# A minibinder for a YhbY-family protein

The surface we will look at is a strongly basic stretch of a putative RNA-binding protein of the YhbY family, from Rhodocyclaceae. It takes in several strands and the helices and loops around them, and it offered our 91-residue helical minibinder a mixture of arginines, lysines and exposed hydrophobic side chains.

The target sequence was: MLDITSEQRRALRARAHGLNPVVSIAQNGLSESVMREIARSLDSHELIKIRVYNDLREEREAYLKAICDQLDAAPVQHIGKLLVVWRPATEETAPTKARPAARRARAEPRRSKRSFQN

The starting binder was: DYDKFLRLLEELLEIVEGHEELEPYENAIKELKFIVKDMKKGKKESYSREDRKDLVEMIEENLTEAKKFVKDKKFIKKAFKILAKLKKLVQ

A model of the two together, with the target as the first chain:
């Protein structure tokens, strides 16, 4: 599990509000194929939102822990039935894209309306 | 409390959906719409008290940020009144 500071987590939460979920965990749960999909999504986007189709909060928390432990990612947020995780890309795992300056502007939503995430 | 929480979320959606000053938050509004639809689907309460408390905290954080730049004070004032009711339901 990747350690991040409270300040880092807060900044990542602010960035996450504008994201759409890119991965889903369905009734089959956190299979190897789902875990690989999450890993690829982290390589591509670094910060992702995961939709979870599990009504039990404690099982959703277990998914968050398992993802972060196995993929060496940071848990950012568990809100409703969404999980937010972060892992910075390395040169080996990066999908051959640079982080352009314009991406920083898109990744830091100015005054996002967080009240509409629930 | 569950059904009342749902109705208050619906009221909040009516206030904020389509508001021009909130266009940067369209994804957050879409997620709130998803949650309301999901709460209506089943007979059981699939969002626990802890889930609902977390949602209320996020709503408060977002409205507080939006208050700093929104010029139309009428709708934001209405939204905070709904927030106060939501907070009481999850205490």
């Amino acid at each position: 599990m990747l350690d991040i500071t409270s300040e880092q987590r807060r900044a990542l939460r602010a960035r996450a509000h504008g994201l759409n979920p890119v991965v889903s965990i369905a009734q089959n749960g956190l299979s190897e194929s789902v875990m690989r999909e999450i890993a690829r999504s982290l390589d591509s986007h670094e910060l992702i939102k995961i939709r979870v189709y599990n009504d039990l909060r404690e099982e959703r928390e277990a998914y968050l822990k398992a993802i972060c432990d196995q993929l060496d990612a940071a848990p950012v947020q568990h809100i409703g039935k969404l999980l937010v995780v972060w892992r910075p890309a390395t040169e080996e795992t990066a999908p051959t894209k640079a982080r352009p300056a314009a991406r920083r502007a898109r990744a830091e939503p100015r005054r996002s309306k967080r009240s509409f995430q629930n | 409390d569950y059904d009342k929480f749902l109705r208050l979320l619906e009221e909040l959606l009516e206030i904020v959906e389509g508001h021009e000053e909130l266009e940067p938050y369209e994804n957050a509004i879409k997620e709130l719409k998803f949650i309301v639809k999901d709460m209506k689907k089943g007979k059981k309460e699939s969002y626990s008290r802890e889930d609902r408390k977390d949602l209320v905290e996020m709503i408060e954080e977002n409205l507080t940020e939006a208050k700093k730049f929104v010029k139309d004070k009428k709708f934001i004032k209405k939204a905070f009144k709904i927030l106060a009711k939501l907070k009481k339901l999850v205490q």

All the structures and outcomes you will meet were computed, and none was measured.

Let me orient you in the starting model. On the binder's second helix, N27 hydrogen-bonded to the backbone of target G18, while E31 and D38 formed salt bridges with target R51 and K81. In the following loop, binder S46 and Y47 also met K81. On the third helix, binder D51 and D54 faced target R57, M58 lay on target I79, and E61 paired with target R13. Several binder residues also touched the target's C-terminal tail.

A script chose the changes, which were always in the binder. Each design was built on the current lead, the best one so far, and compared with it.

## 1. D51→K + E65→Q

My guess from the prediction is that D51→K + E65→Q greatly weakened binding. Binder D51, on the third helix, had formed salt bridges with target R57 and R60, whereas E65 had no lasting contact. The variant could not be placed on the target with confidence. Putting a lysine beside those arginines would turn attraction into repulsion, so I suspect position 51, although the changes were not tested separately.

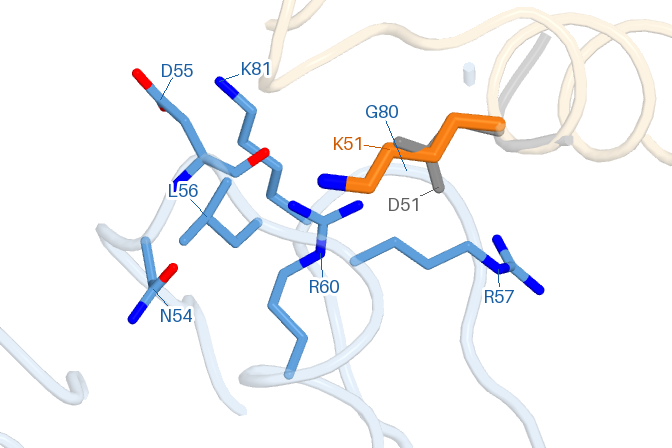
D51→K is laid onto the earlier pose near target R57 and R60, with the old side chain gray, the new one orange and target residues blue. Here and below, any dashes link polar atoms that lie close in one sampled model; the text counts only contacts that most of the models share.

## 2. Y25→R + N62→Q

Y25→R + N62→Q: essentially no change in predicted binding. Binder Y25, in a loop, had rested on target K113, and N62, on the third helix, had hydrogen-bonded to the backbone of target R114 and S115. In the shifted pose, R25 only grazed target H17 and Q62 lay against it. Giving up these tail contacts had no apparent net cost, which suggests they were replaceable.

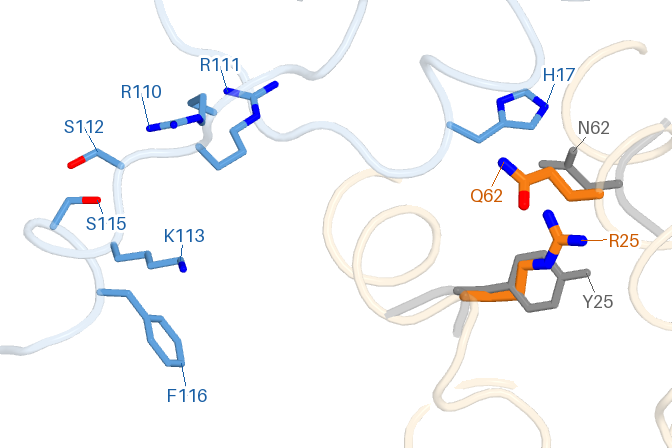
Y25→R and N62→Q are shown with target H17 and tail residues including K113, S115 and F116.

## 3. A28→P + F69→L

I would flag A28→P + F69→L as probably neutral for predicted affinity. Binder A28, on the second helix, had touched Q117 in the target's tail; the pose shifted, and the proline just brushed target H17. Position 69 had no persistent contact as either residue. Proline often disrupts a helix, but it may have been tolerated here because it sat near the start of one.

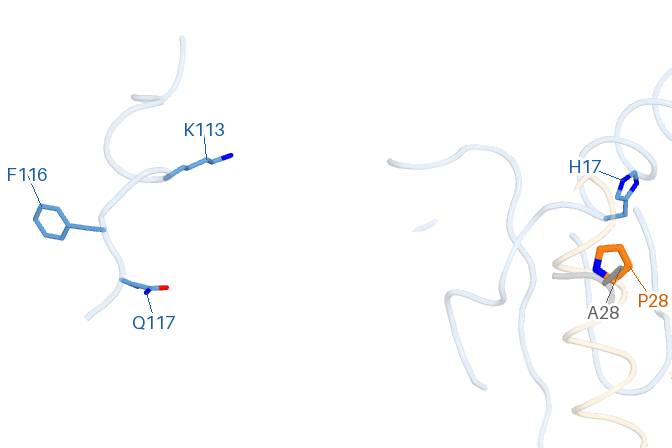
A28→P is shown with target H17, K113, F116 and Q117.

## 4. E65→I

Judged against the current lead, E65→I left predicted binding about the same. The pose shifted, but neither side chain at this third-helix position held on to the target. Since losing this charge was tolerated, D51→K looks all the more likely to explain the first design.

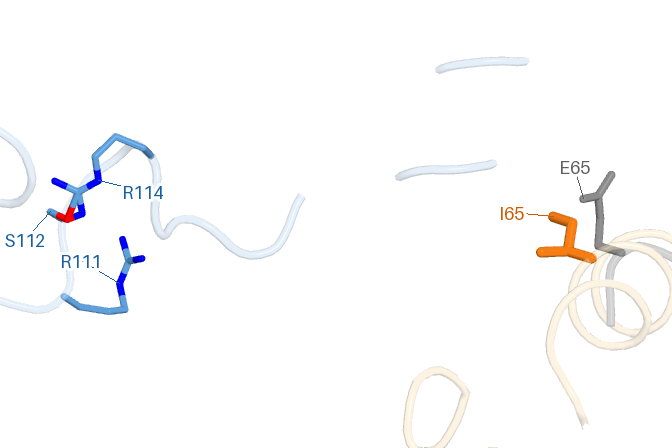
E65→I is shown near target R111, S112 and R114.

## 5. L86→M

My reading of the model is that L86→M strengthened binding. Position 86 sat on the binder's fourth helix and had no regular contact with the target before or after. The pose shifted, and perhaps the more flexible methionine let the helices settle differently, but the contacts do not explain the gain. This design became the current lead, and M86 was carried forward.

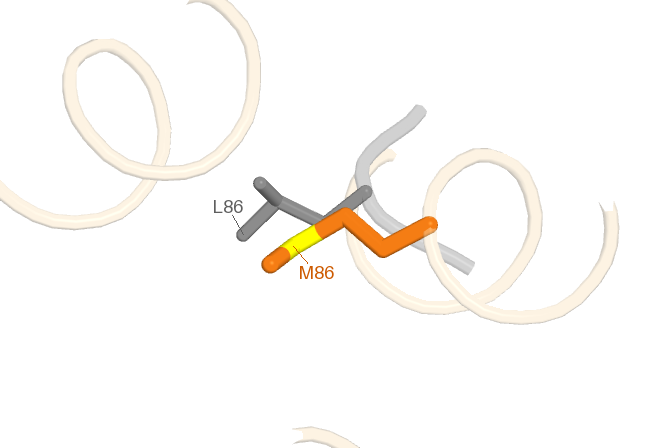
L86→M is shown with no target residue close enough to draw.

## 6. S46→D + D54→W

S46→D + D54→W: a worse binder, by prediction. Binder S46 had touched target D55 and hydrogen-bonded to K81, while D54 had formed a salt bridge with target R57. The binder now adopted a different pose. D46 paired with target R57, R60 and K81, and W54 lay among target R13, A16, H17, Q77 and I79, adding hydrogen bonds to R13 and H17.

Notice how attractive those new contacts sound. They came with a rearranged interface, however, and apparently did not make up for what was lost.

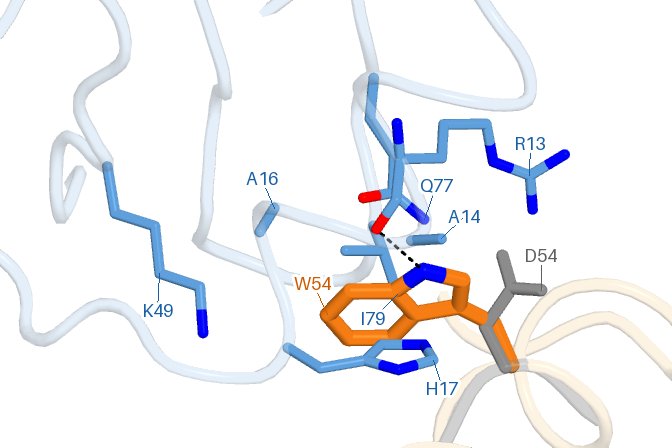
D54→W is shown near target R13, H17, Q77 and I79, with the old binder laid onto the new pose.

## 7. E57→Q

E57→Q gets flagged as making little difference to predicted affinity. This is the binder's position 57, on its third helix, so keep it apart from the target's R57. The pose shifted, but neither glutamate nor glutamine kept a contact with the target. Even opposite a basic surface, an acid without a partner seemed dispensable.

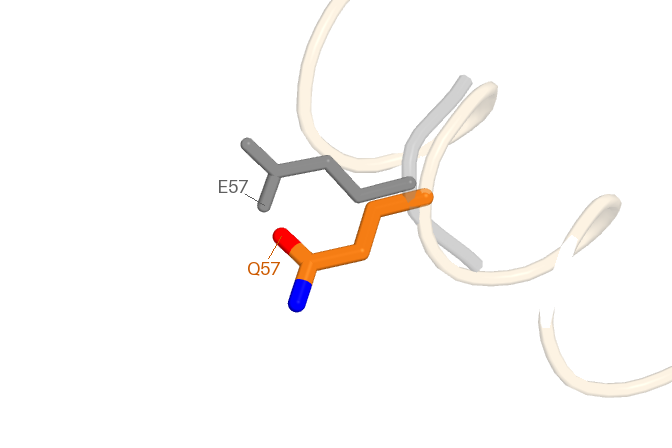
E57→Q is shown with no target residue within drawing range.

## 8. S48→Y

Set against the current lead, S48→Y was predicted to bind far less well. Both side chains at this loop position only skimmed target R57, so the interesting events were nearby. Binder Y47 lost its packing against target K81, and binder K43 came close to that same lysine, positive against positive. The backbone of binder S46 did gain a hydrogen bond to target R60. My inference is that the large ring disturbed the way the loop sat around K81.

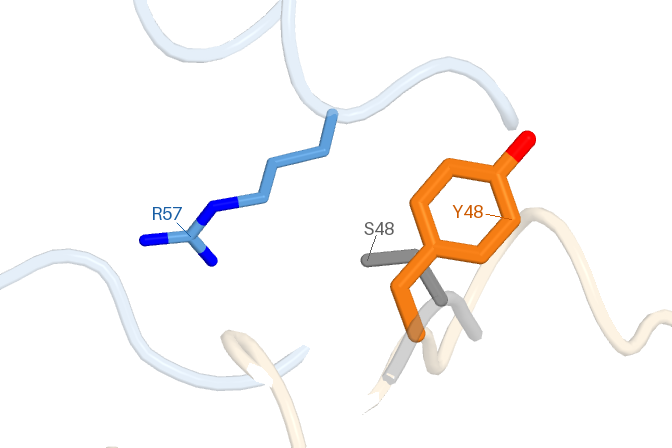
S48→Y is shown beside target R57.

## 9. M58→W

From the model, I would guess that M58→W left binding unchanged. On the third helix, methionine had lain against target I79, and tryptophan did the same. Both offer a hydrophobic surface suited to an exposed isoleucine, and there was evidently room for the larger one. The current lead kept its methionine.

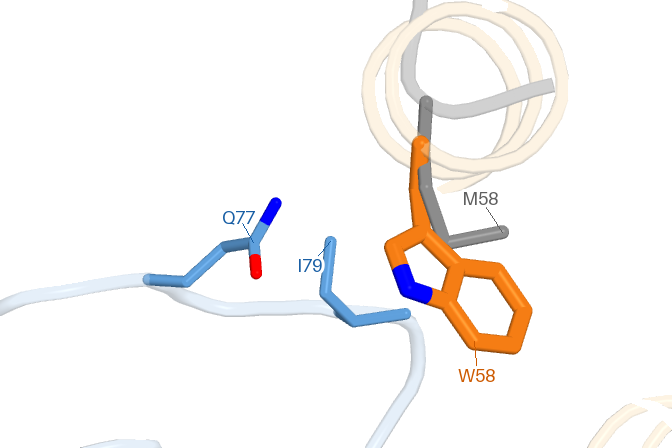
M58→W is shown with target Q77 and I79.

## 10. E31→R + D51→E

E31→R + D51→E: a much poorer binder in the prediction. Binder E31 had paired with target R51 and touched L82, while binder D51 had bridged target R57 and R60. No reliable pose emerged for the variant. An arginine facing target R51 would be expected to repel it, and the longer glutamate may also have fitted poorly between R57 and R60. We cannot divide the blame from this pair.

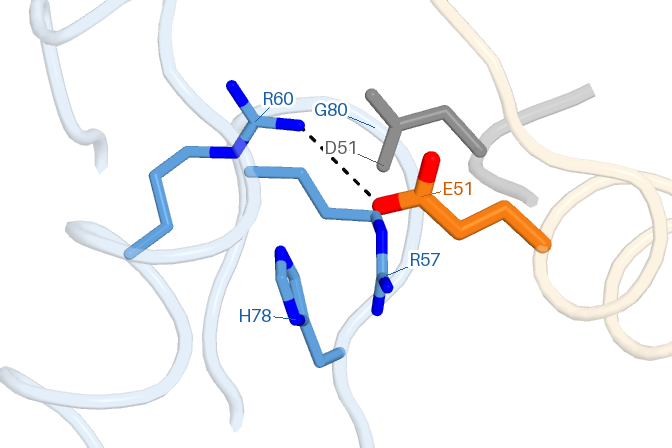
D51→E is shown with target R57, R60, H78 and G80.

## 11. S46→G + E61→M

The flag on S46→G + E61→M was a large predicted loss of affinity. Glycine removed the hydroxyl that had bonded to target K81, and methionine removed the third helix's salt bridge with target R13. The binder settled into another pose, with the G46 backbone bonded to target R57 and M61 against target H17 and G18. Either lost polar contact could have helped hold the original orientation.

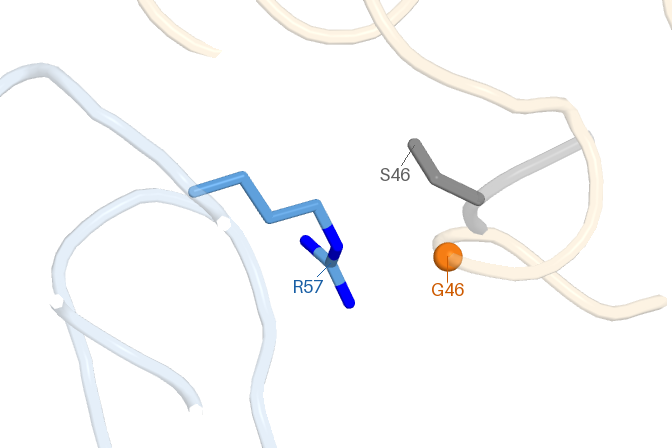
S46→G is shown near target R57, with the old binder laid onto the new pose.

## 12. E31→D + M58→W

Judged against the current lead, E31→D + M58→W improved predicted binding. Binder D31 kept the salt bridge with target R51 and the contact with L82, and it added a salt bridge with target K49. W58 stayed on target I79, and binder A28 gained packing against target H17.

Remember that M58→W alone had been neutral on this same lead. That points to the aspartate, whose shorter side chain may have held its charge where both basic residues could reach it, though it might have needed the tryptophan too. This design became the current lead, carrying D31, W58 and M86.

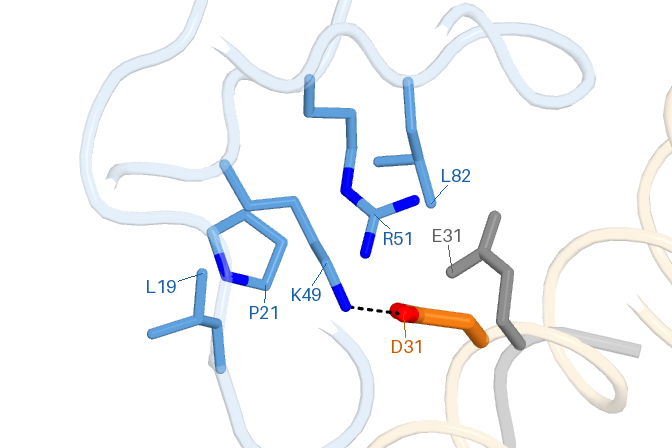
E31→D is shown with target K49, R51 and L82.

## 13. S48→V + K88→R

My guess from the modelling is that S48→V + K88→R left binding much as it was. Valine made fuller contact with target R57 than serine had, while position 88, on the fourth helix, stayed out of the interface. Binder K43 gained a salt bridge with target D55, and S46 gained hydrogen bonds to target D55 and R60, all without net benefit. Unlike tyrosine, valine spared the contact between binder Y47 and target K81, perhaps because it was small enough for the loop.

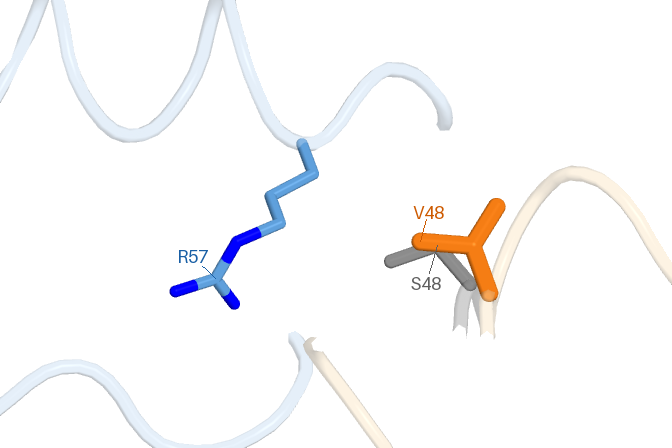
S48→V is shown beside target R57.

## 14. E50→Q

E50→Q: no real change in computed binding. On the third helix, the glutamate had rested against target R57 without forming a salt bridge, and the similarly shaped glutamine did likewise. The charge was probably unnecessary here, with binder D51 and D54 already pairing with that arginine.

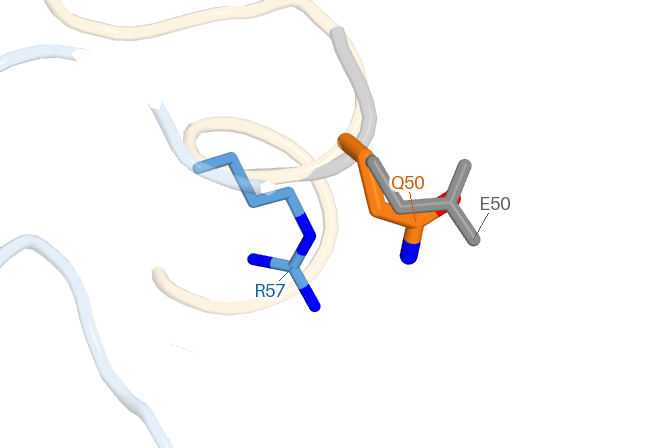
E50→Q is shown beside target R57.

## 15. E57→Q

E57→Q, now on the newer lead, was again flagged as likely neutral for predicted affinity. The binder's glutamate had no stable partner, and the glutamine came only into glancing contact with target R13, apparently too little to matter.

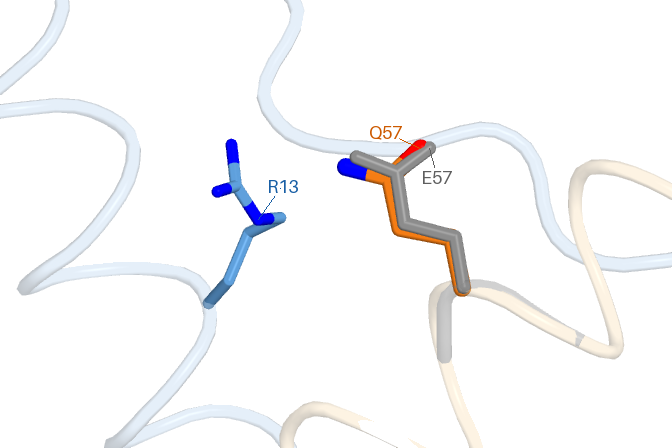
E57→Q is shown near target R13.

## 16. S46→Y + E50→W

Compared with the current lead, S46→Y + E50→W sharply reduced predicted binding. Binder Y46 still touched target D55 but lacked serine's hydrogen bond to K81, while W50 kept the contact with target R57. Binder Y47 also came off target K81, and D38 packed against it. Either ring may have crowded this corner. Every replacement of S46 accompanied a predicted loss, though always alongside another change.

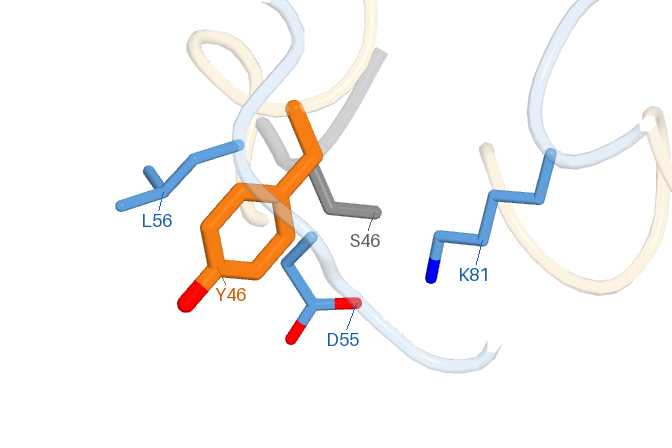
S46→Y is shown with target D55, L56 and K81.

## 17. N27→Q + Y47→Q

I read the prediction as saying that N27→Q + Y47→Q weakened binding severely. Binder Q27 spread over target G18, L19 and N20 but lost asparagine's hydrogen bond to the G18 backbone. Q47 still touched target G80 but no longer K81, and binder S46 lost its hydrogen bond to that lysine. Binder F34 and D38 packed against K81 instead, with D38 now near the like-charged target D55. Both the longer amide and the missing ring are plausible causes.

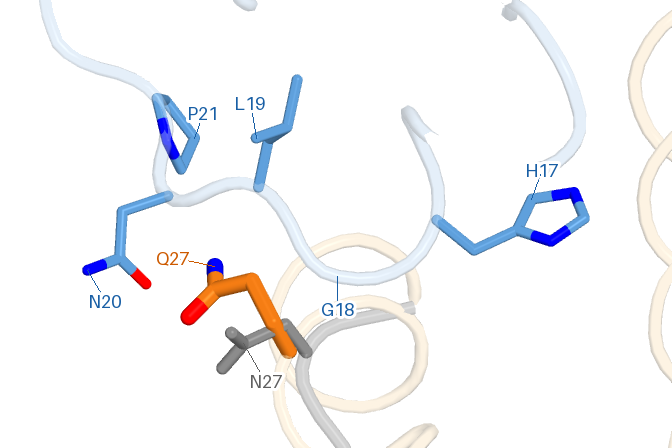
N27→Q is shown with target H17, G18, L19, N20 and P21.

## The overall best design

The best was design 12, which combined E31→D + M58→W + L86→M. It was predicted to bind far better than the starting binder, and its interface was modelled with confidence.

Its sequence was: DYDKFLRLLEELLEIVEGHEELEPYENAIKDLKFIVKDMKKGKKESYSREDRKDLVEWIEENLTEAKKFVKDKKFIKKAFKILAKMKKLVQ

The original tail contacts were absent from this model. Binder Y25 and A28 lay against target H17 instead, with A28 also making a backbone hydrogen bond to it.

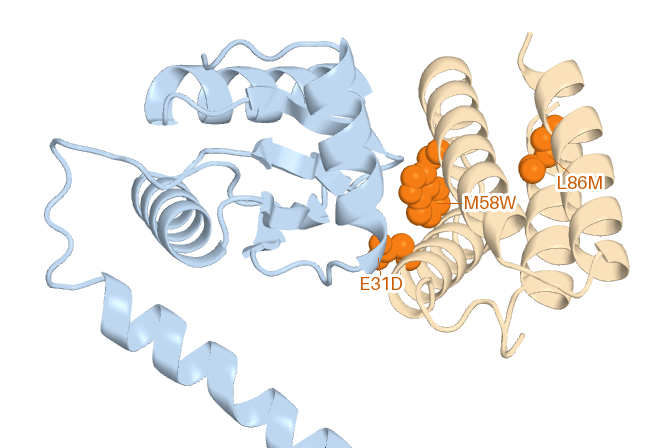
The final complex is shown with the target pale blue, the binder pale orange and the side chains that differ from the start as orange spheres.

## What this target wants

So what should you take away? The predictions favored acids with definite partners: aspartate at binder position 31 for target K49 and R51, and at 51 for target R57 and R60. Binder D38, D54 and E61 completed the pattern opposite target K81, R57 and R13, though none was tested alone. The charges at binder positions 50, 57 and 65 appeared dispensable.

They also favored a small hydrogen-bonding serine at binder position 46 and an aromatic tyrosine at 47, both meeting target K81, with a modest side chain at 48. Asparagine at 27 suited the target's G18 backbone, and either methionine or tryptophan at 58 covered target I79. Methionine at 86 helped for reasons the contacts did not reveal.

Going by these predictions, I would avoid positive charges at binder positions 31 and 51, large rings at 46 and 48, and anything that pulls the binder's loop off target K81.